Student: What is the target, and where does the binder sit?

Tutor: It is Msr2443, a protein from Mesorhizobium, or possibly one domain of it. The site is mostly helical, with a short stretch of loop. All structures and binding effects here are model predictions, not experimental findings.

Student: The target sequence is: MSEPTVAQATESIYASLRADNADIDVHIATLKAALAREGTKQAVFDPTKLAQNNRQGRKLMQAYFRQRGVSVSFSN

The starting binder, our first parent, is a nanobody: QVQLQESGGGLVQPGGSLRLSCAASGDISSIAIMGWYRQSPGKQRELVATIESDGYTDHVYSVKGRFTISRENAKNAWYLQMNSLKPEDTGVYYCHALLRRMGQSWGQGTQVTVSS

This is the structural model for those sequences.
């Protein structure tokens, strides 16, 4: 069974956010591992796919993920 | 679950100071980020400041140098020290907790009125 890619882990985050944050902490850990395997410094999210797409929500997401070792940025 | 209760709001003259308090009860260890928000009549609720569990703080530009968020660990209490208050700071101030699994809890709000 192959390990999730950064892209696959990112899609799991979107799905979690739509499902009232179901297993979000597990998915963040999975994303962290994928970033490390691929040598990627930041996880890039499309802000239009977030359940809460406003400035305050994005700042909270960045802070929450950072506490769990994942640096987040947002695409245009 | 976490319950939040604000206090310390009131009426103050421009240039004055207030200290808001937020008391938390329940599953305190689940709190990842505490914040203060405010809402003026006819406006959307806006972030004012945050403090993370490791003590890192952030303040929005409009309050930098005037407001300071802090925590008193022994009391499970968070504070917003507001100095050099302006009429523009008038609004209802809410304490907010971001919890594990990105859950959220809000206080009921405390009114701050800065009138000249």
């Amino acid at each position: 069974m192959s390990e999730p890619t950064v892209a696959q882990a990112t899609e799991s985050i979107y799905a979690s956010l739509r499902a009232d944050n179901a297993d979000i902490d597990v998915h963040i850990a999975t994303l962290k591992a994928a970033l490390a395997r691929e040598g990627t410094k930041q996880a890039v999210f499309d802000p239009t796919k977030l359940a809460q797409n406003n400035r305050q929500g994005r700042k909270l997401m960045q802070a929450y993920f950072r506490q769990r070792g994942v640096s987040v940025s947002f695409s245009n | 679950q976490v319950q939040l209760q604000e206090s310390g709001g009131g009426l103050v003259q421009p240039g004055g100071s207030l200290r808001l308090s937020c008391a938390a009860s329940g599953d305190i260890s689940s709190i990842a980020i505490m914040g203060w928000y405010r809402q003026s009549p006819g406006k959307q609720r806006e972030l004012v400041a945050t403090i993370e569990s490791d003590g890192y703080t952030d303040h929005v530009y409009s309050v930098k140098g005037r407001f300071t968020i802090s925590r008193e660990n022994a009391k499970n209490a968070w504070y917003l020290q507001m100095n050099s208050l302006k009429p523009e700071d008038t609004g209802v101030y809410y304490c907010h907790a971001l919890l594990r699994r990105m859950g959220q809890s809000w206080g009921q709000g405390t009114q701050v009125t800065v009138s000249s």

Numbering runs sequentially along each chain, without an antibody scheme. Which way does predicted affinity move with isoleucine in place of the binder's Ala32, leucine in place of Ile33 and glutamine in place of Glu52?

Tutor: Ala32 rests against the target's Tyr64 and hydrogen-bonds through its backbone to Gln67. Ile33 packs against Leu60 and Ala63, while Glu52 forms a salt bridge with Arg66 and a hydrogen bond with Gln67. Predicted affinity falls steeply, and no reliable pose emerges. Losing the charge may matter, but the three effects cannot be separated.

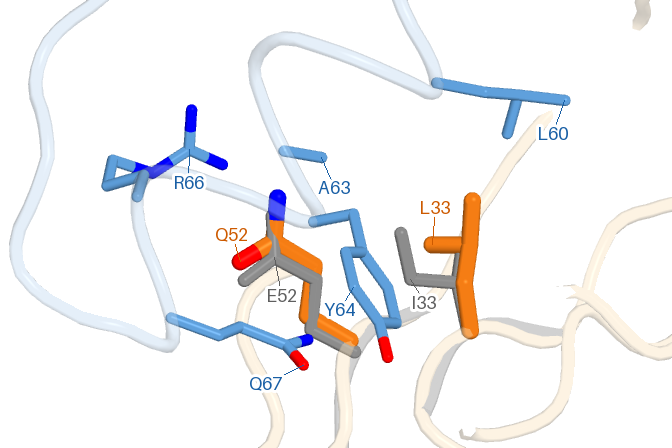
Gln52 and Leu33 are shown by the target's Leu60, Arg66 and Gln67, with old side chains gray, new ones orange and target residues blue. Each close-up shows one of several predicted models, with close polar atoms joined by dashes; some don't hold up in repeat predictions, and the text doesn't count them.

Student: How does threonine in place of Glu52, alone, change modelled binding?

Tutor: That removes the partner of the target's Arg66 and Gln67. It erodes modelled binding severely, leaving the pose uncertain. Short, neutral threonine probably cannot replace glutamate's reach and charge.

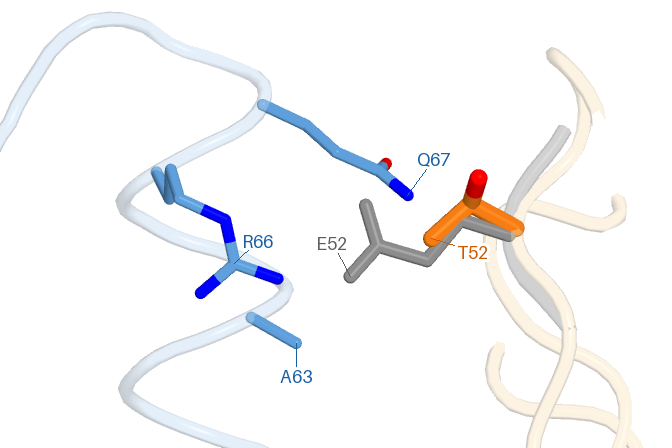
Threonine replaces Glu52 near the target's Ala63, Arg66 and Gln67.

Student: Do tyrosine in place of Asp58, isoleucine in place of Leu98 and tyrosine in place of Gly103 help or harm?

Tutor: Asp58 pairs with the target's Lys59, Leu98 lies against Leu60 and Tyr64, and Gly103 has no steady contact. The substitutions harm predicted binding. Ile98 keeps both contacts, but Tyr58 only grazes Lys59, and Tyr103 only grazes Asp20. The binder's Arg101 gains a hydrogen bond to Asp20's backbone, while its Met102 loses its bond to Asn21 and packing on Ile24. The missing salt bridge is one plausible cause.

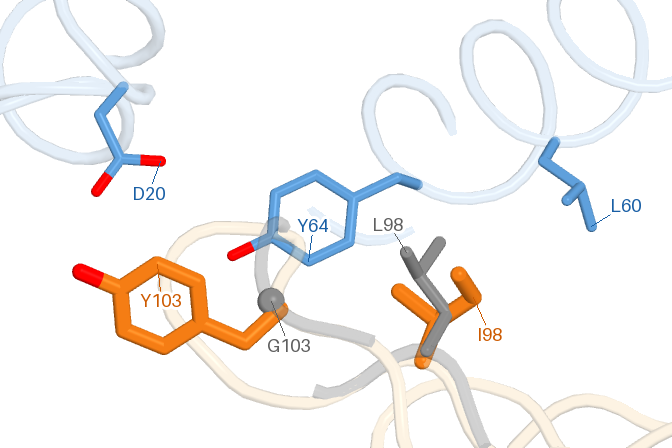
Ile98 and Tyr103 appear with the target's Asp20, Leu60 and Tyr64.

Student: Where does affinity go with methionine in place of Arg100?

Tutor: Arg100 only brushes the target's Asp25 and Tyr64. Predicted affinity goes down, with no dependable pose. Such light contacts do not explain the loss.

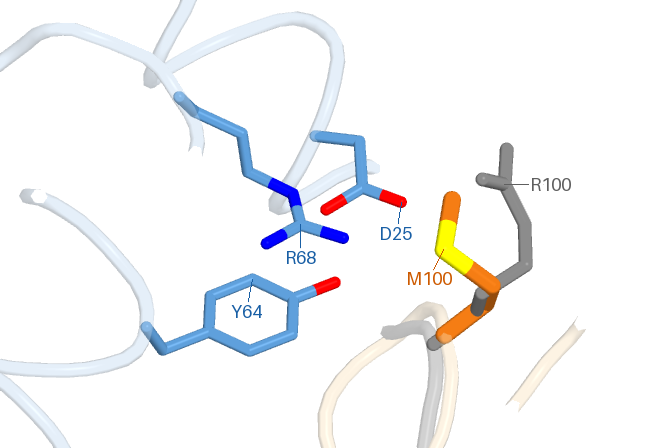
Methionine replaces Arg100 near the target's Asp25, Tyr64 and Arg68.

Student: What do valine in place of Ile33 and arginine in place of Ser53 do?

Tutor: Ile33 contacts the target's Leu60 and Ala63, and Ser53 skims Gln67. The pair weakens computed binding. Val33 keeps only Ala63, and Arg53 still just skims Gln67. The binder's His96 picks up Leu60, but its Met102 loses the bond to Asn21. Either substitution could be responsible.

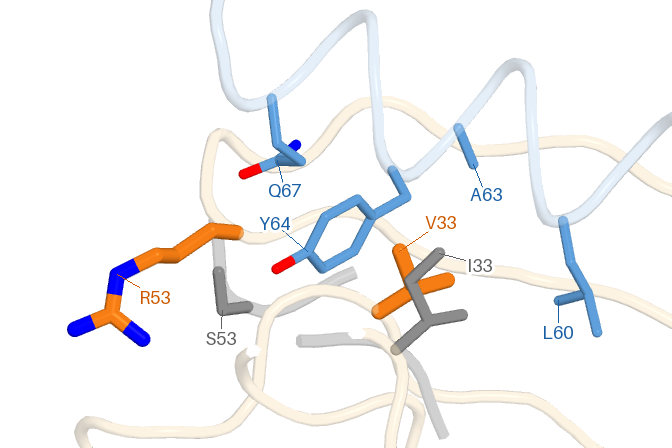
Val33 and Arg53 are shown with the target's Leu60, Ala63 and Gln67.

Student: Is binding helped or harmed by methionine in place of Glu52, glutamate in place of Arg100 and tyrosine in place of Met102?

Tutor: Glu52 holds the target's Arg66 and Gln67, and Arg100 lies lightly by Asp25 and Tyr64. Met102 packs against Ile24 and Tyr64, with a backbone hydrogen bond to Asn21. Predicted binding is badly harmed, and the pose is unresolved. Removing Glu52's charge might suffice, judging by the threonine mutant.

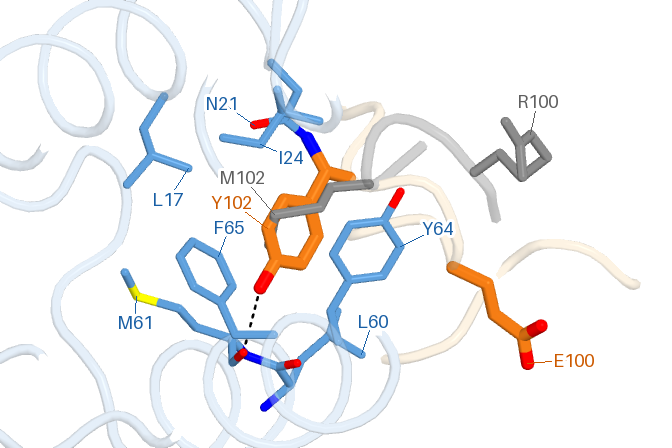
Tyr102 and Glu100 appear with the target's Asn21, Ile24 and Tyr64.

Student: Which direction does affinity take with glycine in place of both Ala32 and Ser53, and lysine in place of Arg100?

Tutor: Ala32 meets the target's Tyr64 and Gln67, while the other two touch the target only faintly. Expected affinity drops sharply, with no convincing pose. Two glycines may loosen the binding loops, though lysine could contribute too.

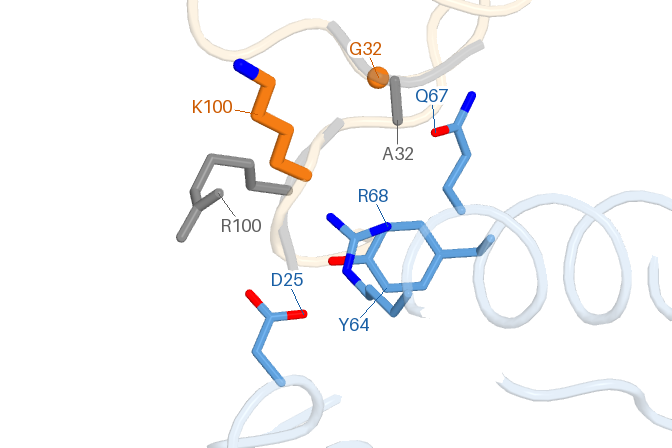
Lys100 and Gly32 are drawn with the target's Asp25, Tyr64, Gln67 and Arg68.

Student: Briefly, what is the effect of serine in place of Leu99, leucine in place of Arg101 and tyrosine in place of Met102?

Tutor: Leu99 grazes the target's Tyr64. Arg101's backbone hydrogen-bonds to Asn21, Asp25 and Tyr64, and Met102 contacts Asn21, Ile24 and Tyr64. Modelled binding erodes greatly, and the binder has no clear placement. Perhaps this stretch of CDR3, the third binding loop, loses the shape those bonds need.

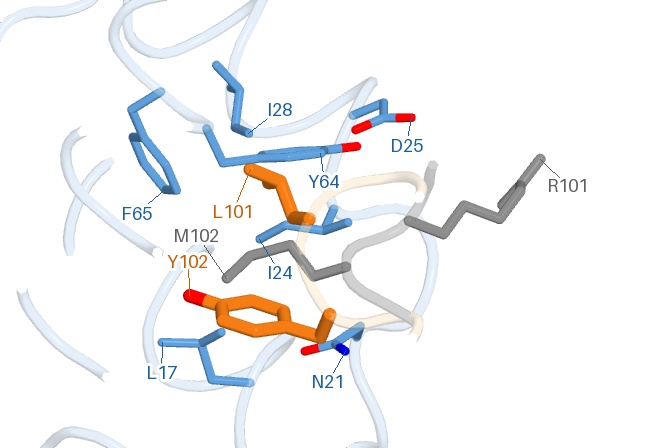
Leu101 and Tyr102 are shown with the target's Asn21, Ile24, Asp25 and Tyr64.

Student: Do phenylalanine in place of His96 and tyrosine in place of Leu99 help or harm?

Tutor: His96 is just within reach of the target's Leu60, and Leu99 of Tyr64. The pair does heavy harm to predicted binding, and no pose is trustworthy. The old contacts are too slight to explain it.

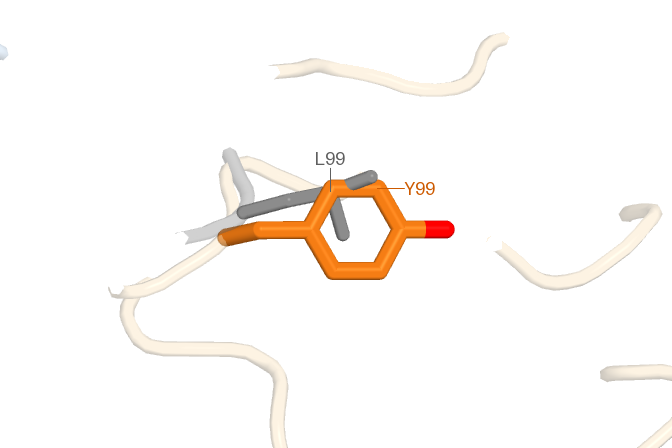
Tyrosine replaces Leu99, with no target residue close enough to draw.

Student: How does affinity move with tyrosine in place of Leu98 and leucine in place of Arg101?

Tutor: Leu98 packs against the target's Leu60 and Tyr64, and Arg101's backbone bonds to Asn21, Asp25 and Tyr64. Computed affinity moves far downward, without a settled pose. Tyrosine may be too bulky there, but neither substitution is isolated.

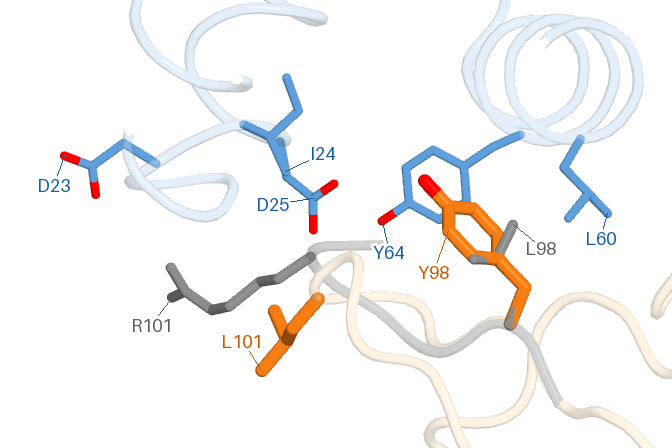
Leu101 and Tyr98 appear with the target's Ile24, Asp25, Leu60 and Tyr64.

Student: What happens to binding with isoleucine in place of Leu99 and glycine in place of Arg101?

Tutor: Leu99 brushes the target's Tyr64, and Arg101 makes those same backbone bonds. The pair boosts predicted binding, so this mutant becomes the parent. Ile99 still brushes Tyr64, and Gly101 keeps the bonds to Asp25 and Tyr64, though not Asn21. The binder's Met102 now packs against Asn21, while its Leu98 lets go of Leu60. Backbone bonds need no side chain, and glycine may let the loop settle more easily, though isoleucine could share the credit.

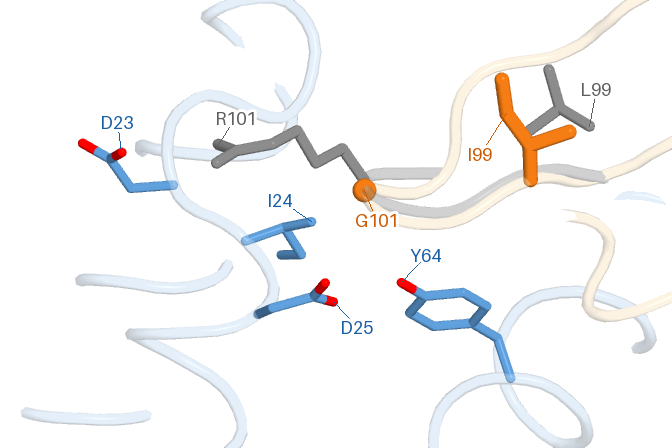
Gly101 and Ile99 are shown with the target's Ile24, Asp25 and Tyr64.

Student: Does arginine in place of Tyr56 help or harm?

Tutor: Tyr56 makes glancing contact with the target's Arg66. The substitution greatly harms modelled binding. The binder adopts a different pose, with Arg56 just reaching the target's Arg37. Repulsion from Arg66 might contribute, at least in this parent.

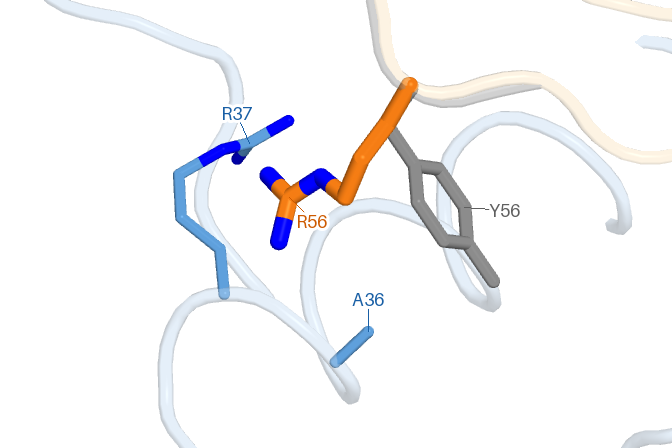
Arginine replaces Tyr56 near the target's Ala36 and Arg37, with the parent laid onto the mutant's pose.

Student: Which way does affinity go with arginine in place of Tyr56, phenylalanine in place of Met102 and arginine in place of Gly103?

Tutor: Tyr56 grazes the target's Arg66, Met102 contacts Asn21, Ile24 and Tyr64, and Gly103 has no steady partner. Predicted affinity goes up, and all three carry forward. Phe102 packs against Leu17, Asn21, Met61 and Tyr64, with backbone bonds to Asn21 and Tyr64. Arg103 forms a salt bridge with Asp20 and hydrogen-bonds to its backbone. The binder's Leu98 regains Leu60, and its Arg56 lies against Arg66 despite their like charges. Since Arg56 alone fares badly, the ring filling a largely nonpolar hollow and the new charge pair probably drive the gain, in unknown shares.

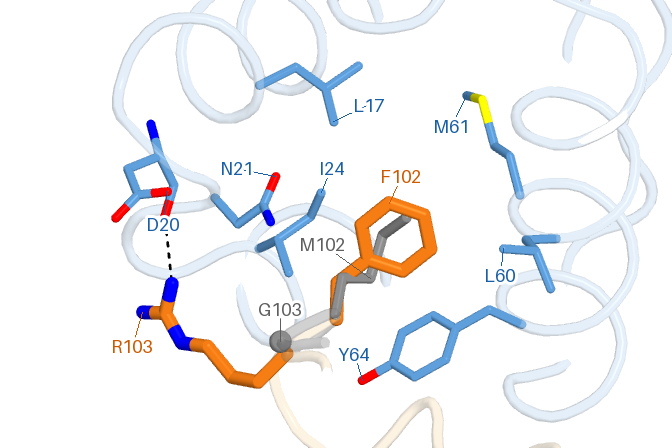
Phe102 and Arg103 appear with the target's Leu17, Asp20, Asn21, Met61 and Tyr64.

Student: How does valine in place of Ile28 change binding?

Tutor: Ile28 has no lasting contact with the target. Expected binding stays about as it is, and the parent is kept. Valine makes no steady contact either, which probably explains the indifference.

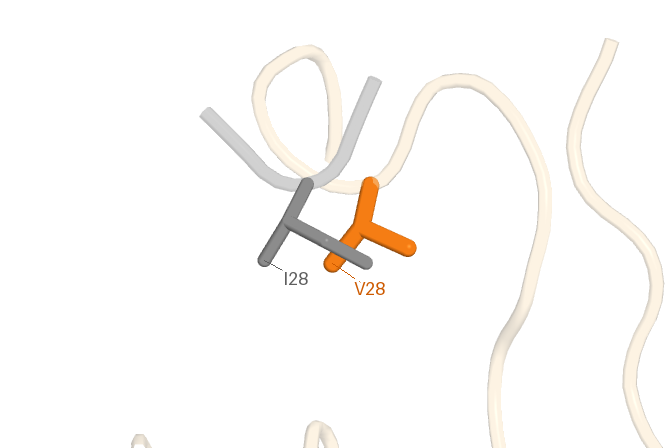
Valine replaces Ile28, with no target residue near enough to draw.

Student: Does phenylalanine in place of Ile33 help or harm?

Tutor: Ile33 sits against the target's Leu60 and Ala63. The substitution harms computed binding. Phe33 keeps both contacts, the binder's His96 and Phe102 pack against Leu60, and its Ser53 bonds to Gln67. However, Glu52 loses its own bond to Gln67, so the ring may be crowding its neighbors.

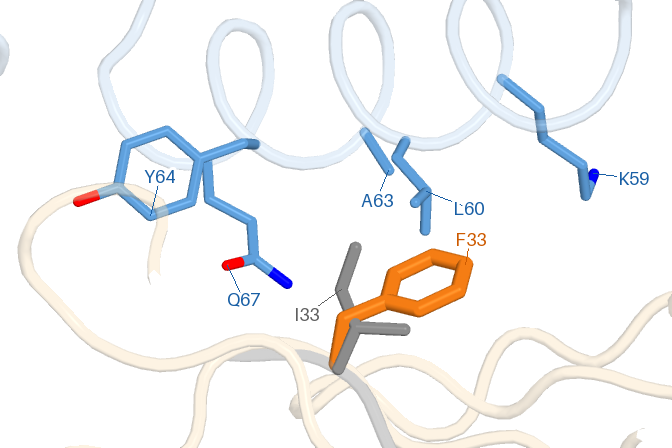
Phenylalanine replaces Ile33 beside the target's Leu60, Ala63 and Gln67.

Student: Where does affinity move with valine in place of Ile33, alone?

Tutor: Again, Ile33 touches the target's Leu60 and Ala63. Predicted affinity moves upward, making this the parent. Val33 keeps only Ala63, but the binder's Glu52 now packs against Ala63 and Arg66, and its Ala32 trades a backbone bond to Gln67 for packing. A smaller side chain may let the neighbors nestle closer. Valine's earlier loss may therefore reflect Arg53 or the different parent.

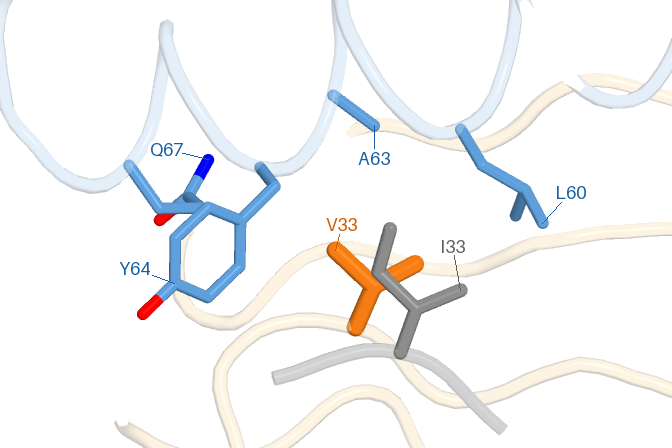
Valine replaces Ile33 beside the target's Leu60, Ala63 and Gln67.

Student: What do serine in place of Arg56 and tyrosine in place of Phe102 do to binding?

Tutor: Arg56 leans on the target's Arg66, and Phe102 sits among Leu17, Asn21, Leu60, Met61 and Tyr64. The pair erodes modelled binding severely. Ser56 hardly reaches Arg66. Tyr102 swaps Leu60 for Ile24 and hydrogen-bonds to Met61's backbone. The binder's Ala32 returns from packing to a backbone bond with Gln67, while its Glu52 loses packing on Arg66 and the bond to Gln67. Burying a hydroxyl may be costly, but serine could also be responsible.

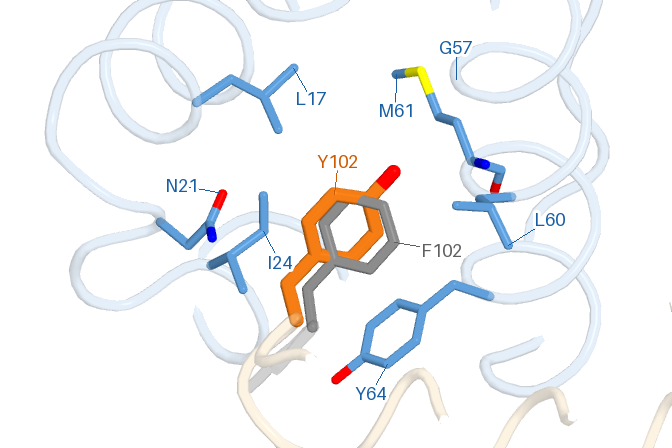
Tyrosine replaces Phe102 among the target's Leu17, Asn21, Ile24, Met61 and Tyr64.

Student: Which design comes out best overall?

Tutor: The one carrying Val33, Arg56, Ile99, Gly101, Phe102 and Arg103. It is predicted to bind far better than the start, with a confidently modelled interface.

Its sequence is: QVQLQESGGGLVQPGGSLRLSCAASGDISSIAVMGWYRQSPGKQRELVATIESDGRTDHVYSVKGRFTISRENAKNAWYLQMNSLKPEDTGVYYCHALIRGFRQSWGQGTQVTVSS

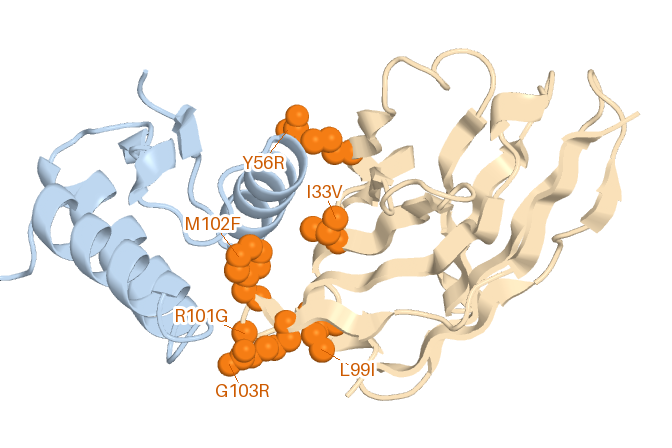
The whole final complex shows the target in pale blue, the binder in pale orange and the changed side chains as orange spheres.

Student: What does this target want from a binder?

Tutor: The predictions favor glutamate at binder position 52, facing the target's Arg66 and Gln67, and small nonpolar residues at 32 and 33, against Tyr64 and Ala63. From substitutions made in groups, they also favor aspartate at 58 for the target's Lys59, leucine at 98 against Leu60 and Tyr64, and a CDR3 with glycine at 101 bonding through its backbone, phenylalanine at 102 by Leu17, Met61 and Tyr64, and arginine at 103 for Asp20.

They disfavor losing the charge at binder position 52, phenylalanine at 33, methionine at 100 and arginine at 56 without the accompanying CDR3 substitutions. Leucine at 101 and tyrosine at 102 also look risky, though neither appears alone.